# Changing a minibinder against a bacterial acyltransferase

The target is a bacterial acyltransferase, or possibly one domain of it.

Target sequence: MHRVYLDTEGADGFIEIGERVYIGTACLLHGHKGLVIGADSLLAQNITITPYSHIFEDPDKPIIAQGGHTRMVTIGRDCYLGMSVTVLYSADIGDGAVIGSGAVVVKPVPPYSVAVGVPAKVIRSRGRQVGGPASREG

The site lies at the target's N-terminal end, where short strands and loops mix hydrophobic and charged side chains. The binder is an 80-residue miniprotein, and every change below is made to it.

Starting binder: MPRVVIENLTPSEARKIKEEVKDLADRAEVEGNTLVVELKDERLNEFINEALRAINEHVHAGRIIIHIDGGAVVVRLVKQ

Computed backbone of the complex, before any changes:
């Protein structure tokens, strides 16, 4: 059983990988409507990227019979995704973003942000703490 | 057994990449502009990473597109 799952269901699916990208072991990469990973990005182990979610709004039908949403997911250039990060179809990762291990990314992460937790929240800018506890008001 | 096909290589590039990844493969053969590899499932992720590193070192390609075709993983280089 291989641990890199590349699912490009139908003719519309693809996974595009930029230069010098590293993908750790046991990653699940779904590209139903495309998955783009920008150059120099570093995906650690057990990363799950899924571009779909099932519809479940009709309680009178089994969920599997209600279809789902899919979209292209973009991981920017020079990103770092820690171990066991999950990226949902509703989230793109901006250039230079850092995602803490175990985070679940449900909303877009701005460029050069550090986001952690479940759900992931931005806690600072990369390289310096902008807008964090380091007060600018003096 | 997963099959990986790396396309759009020159024969020289294919041979260089084959040398870099052969220890991860049960079988690896250059077929014209293509490197065809057979490997165990548990080796696929490690193979993809090593292949990407080898491509970066020996091939000036801007992008790589991966898709599944007939059960094989197809890696296509998009050269600048």
């Amino acid at each position: 059983m291989h641990r890199v799952y590349l699912d490009t269901e139908g003719a519309d699916g693809f996974i595009e990988i930029g230069e010098r990208v590293y993908i750790g072991t046991a990653c699940l990469l779904h590209g139903h409507k495309g998955l783009v990973i920008g150059a120099d990005s570093l995906l650690a182990q057990n990363i799950t990227i899924t571009p779909y979610s099932h519809i479940f709004e009709d309680p009178d039908k089994p969920i599997i019979a209600q279809g789902g949403h899919t979209r292209m997911v973009t991981i920017g250039r020079d990103c770092y995704l820690g171990m066991s990060v999950t990226v949902l179809y509703s989230a793109d990762i901006g250039d230079g973003a850092v995602i803490g291990s175990g985070a679940v990314v449900v909303k877009p992460v701005p460029p050069y942000s550090v986001a952690v937790g479940v759900p992931a929240k931005v806690i600072r800018s990369r390289g310096r703490q902008v807008g964090g506890p380091a007060s600018r008001e003096g | 057994m997963p099959r990986v096909v790396i396309e759009n290589l020159t024969p020289s590039e294919a041979r260089k990449i084959k040398e870099e990844v052969k220890d991860l493969a049960d079988r690896a053969e250059v077929e014209g502009n293509t490197l065809v590899v057979e490997l165990k499932d548990e080796r696929l992720n490690e193979f993809i990473n090593e292949a990407l590193r080898a491509i970066n070192e020996h091939v000036h390609a801007g992008r790589i597109i991966i898709h599944i075709d007939g059960g094989a993983v197809v890696v296509r280089l998009v050269k600048q």

All structures and effects on binding reported here come from computation, with no experiment behind them. The starting design, which has no reliable pose on the target, is the first working design.

## Step 1: K18L

The predicted outcome of K18L is no real change in binding. Leucine removes a positive charge from the binder's first helix, but neither version settles into a dependable pose, so there are no contacts to compare. Lys18 stays.

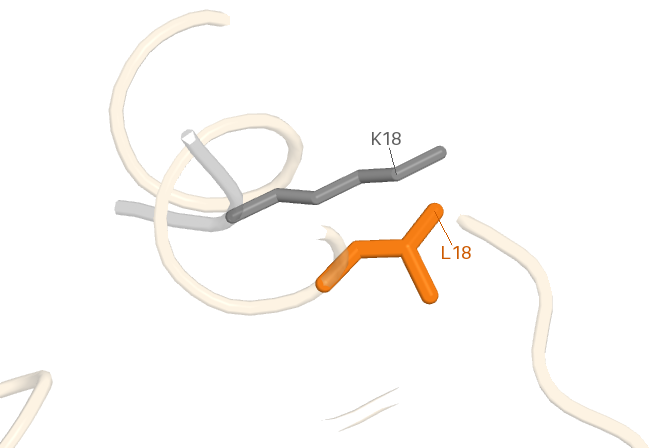
K18L, with no target residue near enough to draw; close-ups show the old side chain in gray, the new in orange and target residues in blue. Throughout, dashed lines are the polar contacts of just the one model drawn; the text goes by what most predictions agree on, which may be fewer bonds.

## Step 2: N45I

N45I appears inconsequential for predicted binding. A branched hydrophobic side chain replaces an amide on the binder's second helix, and the placement remains uncertain. That says little about what this position would need in a formed interface. Asn45 stays.

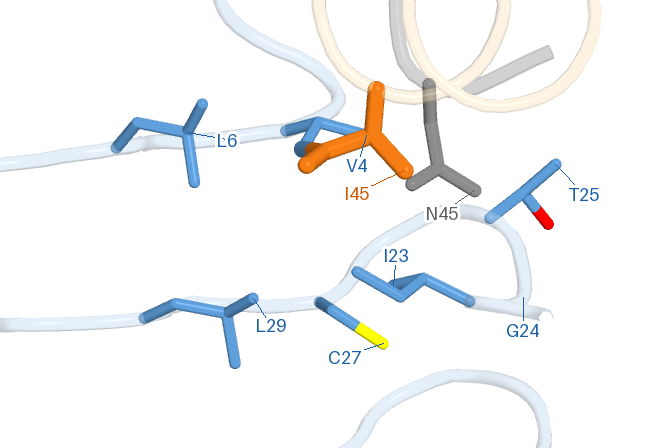
N45I with target Val4, Leu6, Ile23, Gly24, Thr25, Cys27 and Leu29.

## Step 3: L52F, I64Y and I66F

Following L52F, I64Y and I66F, predicted affinity decreases relative to the working design. Three aliphatic residues become aromatic, one on the binder's second helix and two on its fourth strand. No reliable pose emerges, and the loss cannot be assigned to any one ring. All three are dropped.

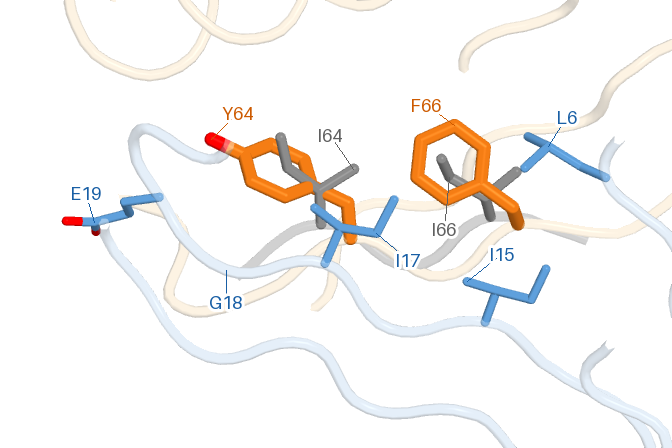
I66F and I64Y with target Leu6, Ile15, Ile17, Gly18 and Glu19.

## Step 4: D41L, I64Y and V73I

D41L, I64Y and V73I versus the working design: weaker predicted binding. The changes add hydrophobic bulk to the binder's second helix, fourth strand and fifth strand, again without a settled pose. I64Y is shared with step 3 but is not isolated in either. The set is discarded.

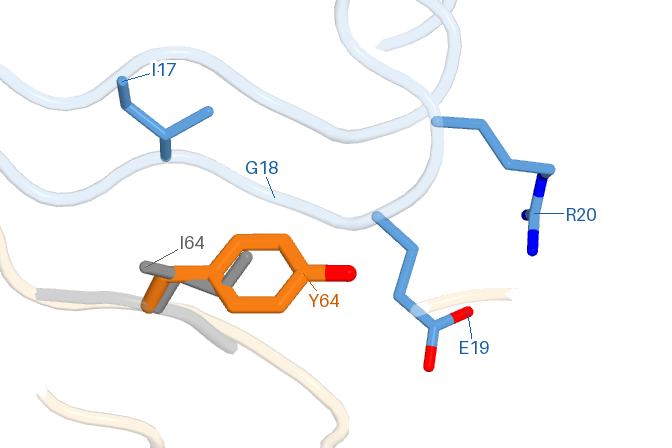
I64Y with target Ile17, Gly18, Glu19 and Arg20.

## Step 5: I68H

The predicted outcome of I68H is a large gain in binding. A credible pose now appears, with His68, on the binder's fourth strand, packing against target Thr8 and hydrogen bonding to it. A partly polar ring plausibly suits this threonine-bearing loop better than isoleucine does, and may help fix the strand's position. I68H enters the working design.

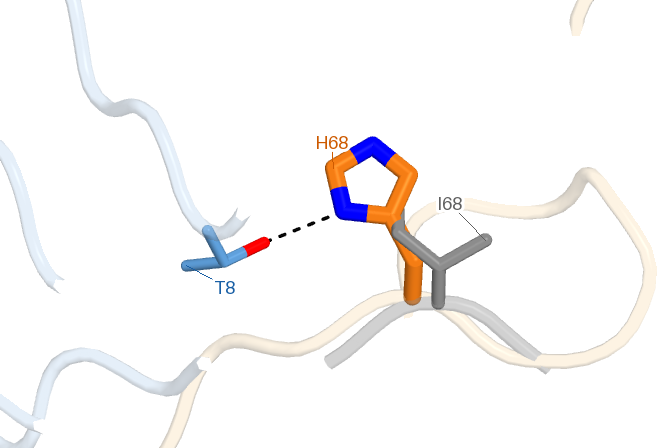
I68H with target Thr8, the old binder laid onto the new pose.

## Step 6: D69R

D69R appears detrimental to predicted binding. Neither aspartate nor arginine at this fourth-strand position keeps steady contact with the target. Elsewhere, binder Asn49 loses its hydrogen bond to the backbone of target Arg3. The charge reversal may act indirectly, though the contacts do not show how. Asp69 stays.

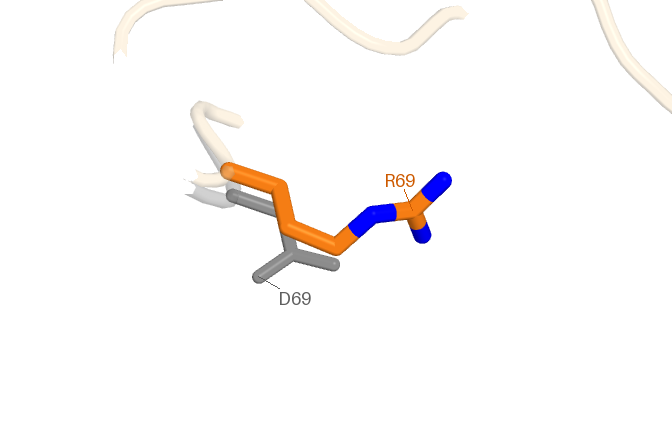
D69R, with no target residue near enough to draw.

## Step 7: L52Q

Following L52Q, predicted affinity falls sharply. Leu52, on the binder's second helix, rests against target Met1, whereas glutamine packs on target Ile17 and hydrogen bonds to the backbone of Val21.

The pose shifts. Binder Asn45 moves from target Tyr5 to Val4, and binder Ile48 and Ile64 gain packing on target Leu6 and Ile17, respectively. Binder Asn49, however, loses its bonds to the backbone of target Arg3 and Val4. The leucine-methionine contact probably helps hold the helix where those bonds can form. Leu52 stays.

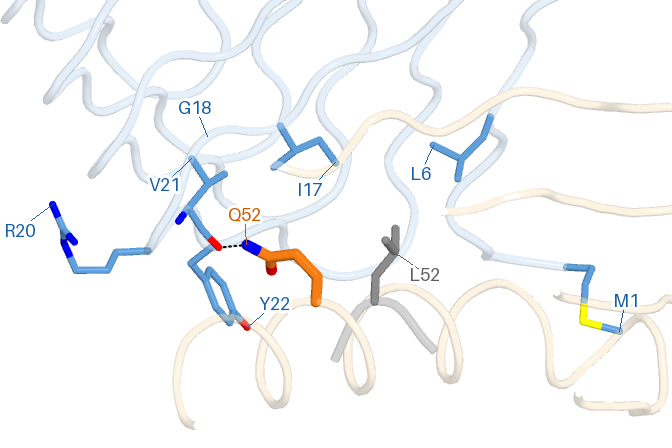
L52Q with target Met1, Leu6, Ile17, Gly18, Arg20, Val21 and Tyr22.

## Step 8: R63Y

R63Y versus the working design: much weaker predicted binding. Arg63, on the binder's fourth strand, lies against target Glu16 and forms a salt bridge with it. Tyrosine cannot supply the positive charge, and the variant has no trustworthy pose, suggesting that this pair anchors the strand. Arg63 stays.

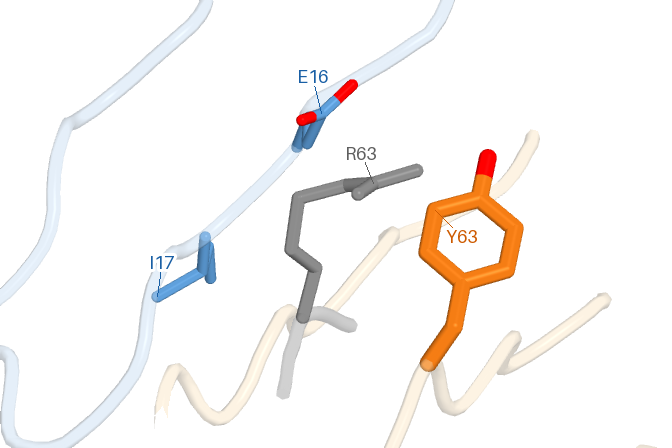
R63Y with target Glu16 and Ile17, the variant laid onto the earlier pose.

## Step 9: I66L

The predicted outcome of I66L is a loss of binding. Both residues make the same backbone-to-backbone hydrogen bond with target Ile15, so that contact does not explain the difference. Isoleucine branches at its beta carbon and generally favors strands, which may help it support the binder's fourth strand here. Ile66 stays.

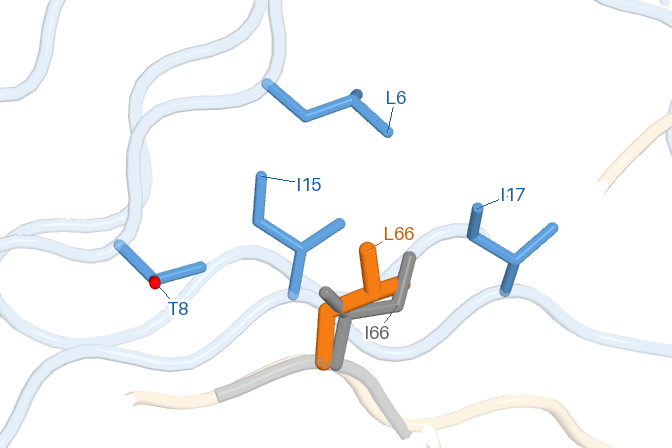
I66L with target Leu6, Thr8, Ile15 and Ile17.

## Step 10: N56Q

N56Q appears strongly beneficial to predicted binding. Asn56, on the binder's second helix, only grazes target Val21, while glutamine hydrogen bonds to that residue's backbone. The extra methylene seems to bring the same amide chemistry within reach. Unlike the glutamine in step 7, this one reaches Val21 while leaving binder Leu52 in place. N56Q is carried forward.

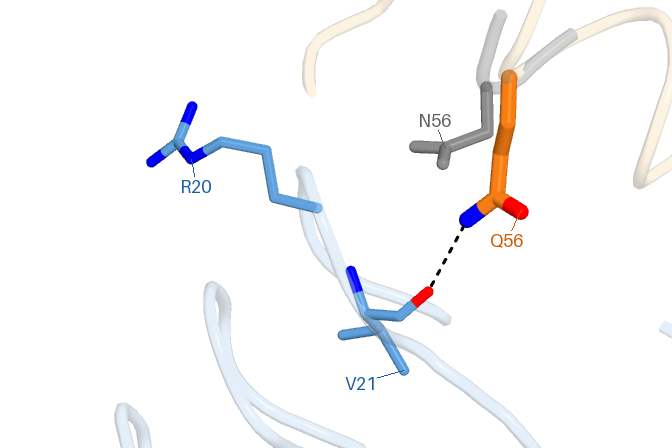
N56Q with target Arg20 and Val21.

## Step 11: A61S, R63K and I64V

Following A61S, R63K and I64V, predicted affinity drops steeply. In the working design, loop residue Ala61 brushes target Glu19, Arg63 pairs with target Glu16, and Ile64 bonds backbone to backbone with target Ile17. The variant cannot be placed reliably, although each substitution is conservative. Lysine may be a poor stand-in for arginine's broad guanidinium group, but the other two changes could also be responsible. None is kept.

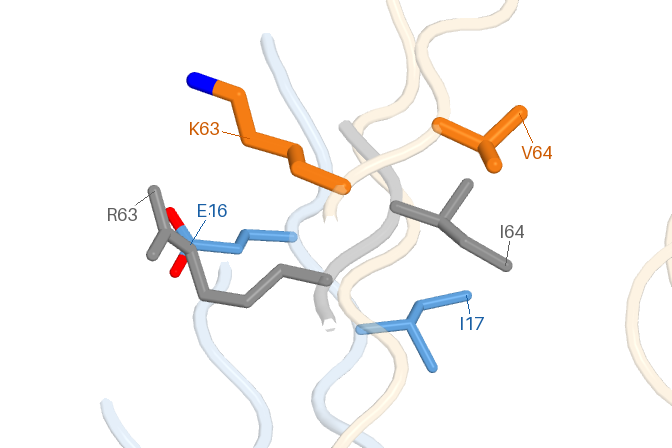
R63K and I64V with target Glu16 and Ile17, the variant laid onto the earlier pose.

## Step 12: S12E, A61G and H67R

S12E, A61G and H67R versus the working design: stronger predicted binding. Position 12, on the binder's first helix, has no steady target contact before or after. Gly61 only skims target Glu19, as alanine did, and Arg67 packs on target Phe14, as histidine did.

The new contact is a hydrogen bond from the backbone of binder Gly62 to target Glu19. Glycine at 61 may let the loop adjust, and arginine can lie well against an aromatic ring, but no change is isolated. All three are carried forward.

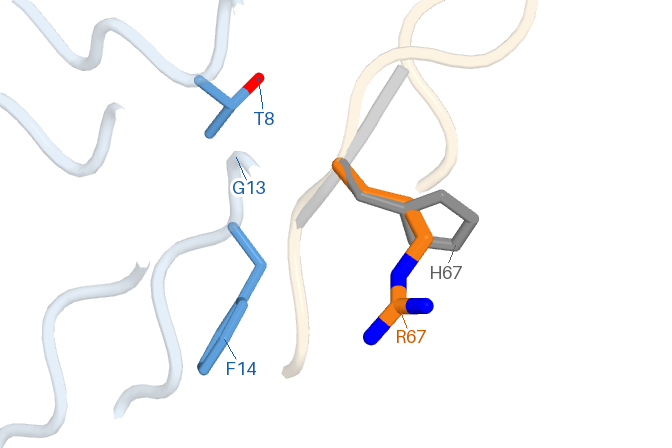
H67R with target Thr8, Gly13 and Phe14.

## Step 13: N45D, Q56M and G61E

The predicted outcome of N45D, Q56M and G61E is a large loss of binding. Beforehand, binder Asn45 bonds to the backbone of target Val4 and packs on Tyr5, binder Gln56 bonds to the backbone of target Val21, and binder Gly61 lightly touches target Glu19. Afterward, no dependable pose remains. Removing two amide donors and placing an acid near Glu19 could each contribute. The set is discarded.

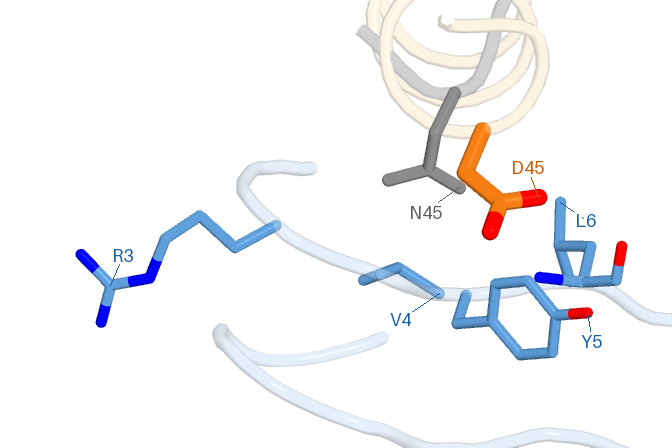
N45D with target Arg3, Val4, Tyr5 and Leu6, the variant laid onto the earlier pose.

## Step 14: R63Y

R63Y, now made in the updated working design, appears strongly detrimental to predicted binding. As in step 8, replacing the arginine that packs and pairs with target Glu16 leaves the pose undefined. The changes kept since then evidently do not make that salt bridge dispensable. Arg63 stays.

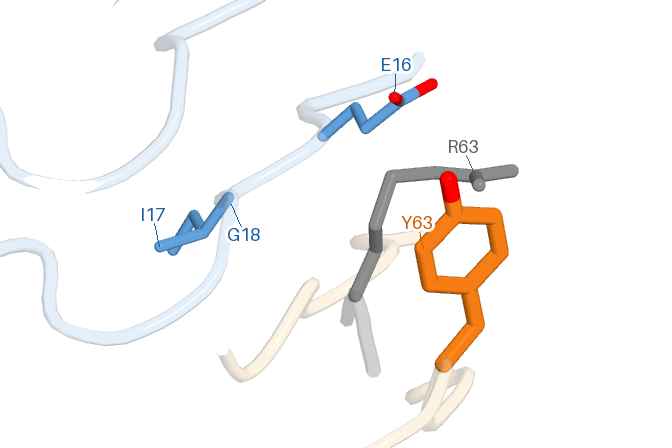
R63Y with target Glu16, Ile17 and Gly18, the variant laid onto the earlier pose.

## Step 15: I48R

Following I48R, predicted affinity decreases substantially. Ile48, on the binder's second helix, has only marginal contact with target Leu6. Arginine packs on Leu6 and bonds to its backbone, but binder Asn49 loses its packing on target His2. The cost of a long, charged side chain beside a hydrophobic residue, together with the disturbed neighbor, may outweigh the added contacts. Ile48 stays.

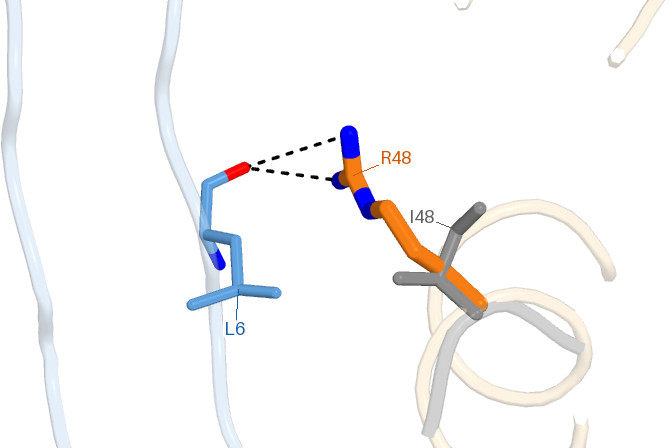
I48R with target Leu6.

## Step 16: I48L

I48L versus the working design: about equivalent predicted binding. Leucine makes the same faint contact with target Leu6 as isoleucine. Taken with step 15, this suggests that a moderate aliphatic side chain suits binder position 48, with its branching mattering little. Ile48 stays.

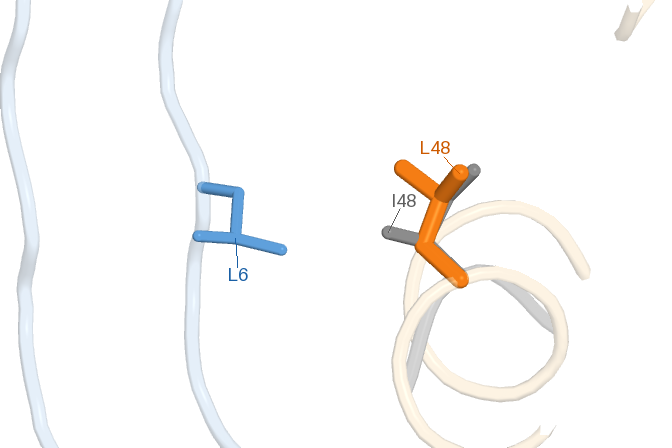
I48L with target Leu6.

## Step 17: N49R

The predicted outcome of N49R is a large loss of binding. Asn49, on the binder's second helix, nestles against target Met1, His2 and Val4 and hydrogen bonds to the backbone of Arg3 and Val4. Arginine retains only the packing on Val4.

Binder Leu52 also moves from target Met1 to Ile17, and binder Ile66 loses target Thr8, while binder Ile48 gains packing on target Leu6. A compact amide, able both to donate and to accept hydrogen bonds, seems to fit this stretch of backbone in a way arginine cannot. Asn49 stays.

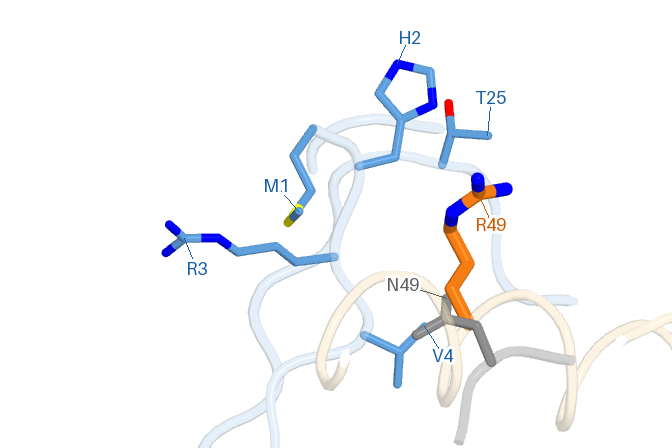
N49R with target Met1, His2, Arg3, Val4 and Thr25.

## Step 18: N45T, L52R and I66V

N45T, L52R and I66V appear strongly detrimental to predicted binding. They alter three binder residues in contact with the target: Asn45 at Val4 and Tyr5, Leu52 at Met1, and Ile66 at Thr8 and Ile15. The variant has no reliable pose. Losing a hydrophobic residue at 52 echoes step 7, but the three effects cannot be separated. None is kept.

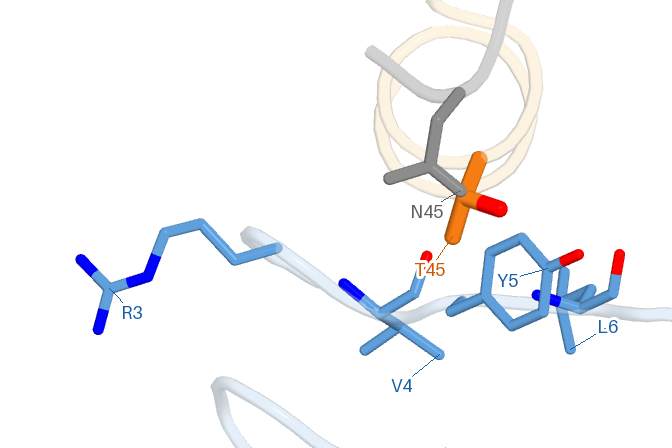
N45T with target Arg3, Val4, Tyr5 and Leu6, the variant laid onto the earlier pose.

## The final design

The best design is the one from step 12, carrying S12E, N56Q, A61G, H67R and I68H. It has a confidently modelled interface and is predicted to bind far better than the start.

Final binder: MPRVVIENLTPEEARKIKEEVKDLADRAEVEGNTLVVELKDERLNEFINEALRAIQEHVHGGRIIIRHDGGAVVVRLVKQ

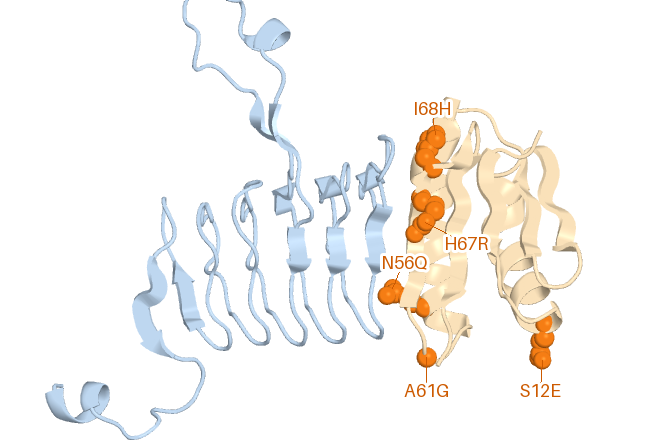
The whole final complex, with the target pale blue, the binder pale orange and side chains that differ from the start as orange spheres.

## What this target wants from a binder

The predictions favor a strand and a helix working together. The binder's fourth strand pairs with the target through backbone bonds from Ile64 to target Ile17 and from Ile66 to target Ile15, with isoleucine preferred over leucine at 66. Target Glu16 calls for arginine at binder position 63 and also receives packing from binder Ile65. Histidine is favored at 68, where in the final model it bonds through its backbone to target Thr8 and packs on Glu9. Binder Arg67 covers target Phe14, while binder Gly62 and Gln80 bond to target Glu19, though none of these is tested alone.

On the second helix, the predictions favor amides that reach the target's backbone: asparagine at 49 for Arg3 and Val4, and the longer glutamine at 56 for Val21. Binder Asn45 adds a bond to Val4, with less direct evidence of its value. Aliphatic residues fit between them, with leucine at 52 against target Met1 and isoleucine or leucine at 48 near target Leu6.

The models argue against arginine at binder positions 48, 49 and 69, glutamine at 52 and tyrosine at 63. New contacts tend not to pay when they disturb binder Asn49's hold on the target's N-terminus.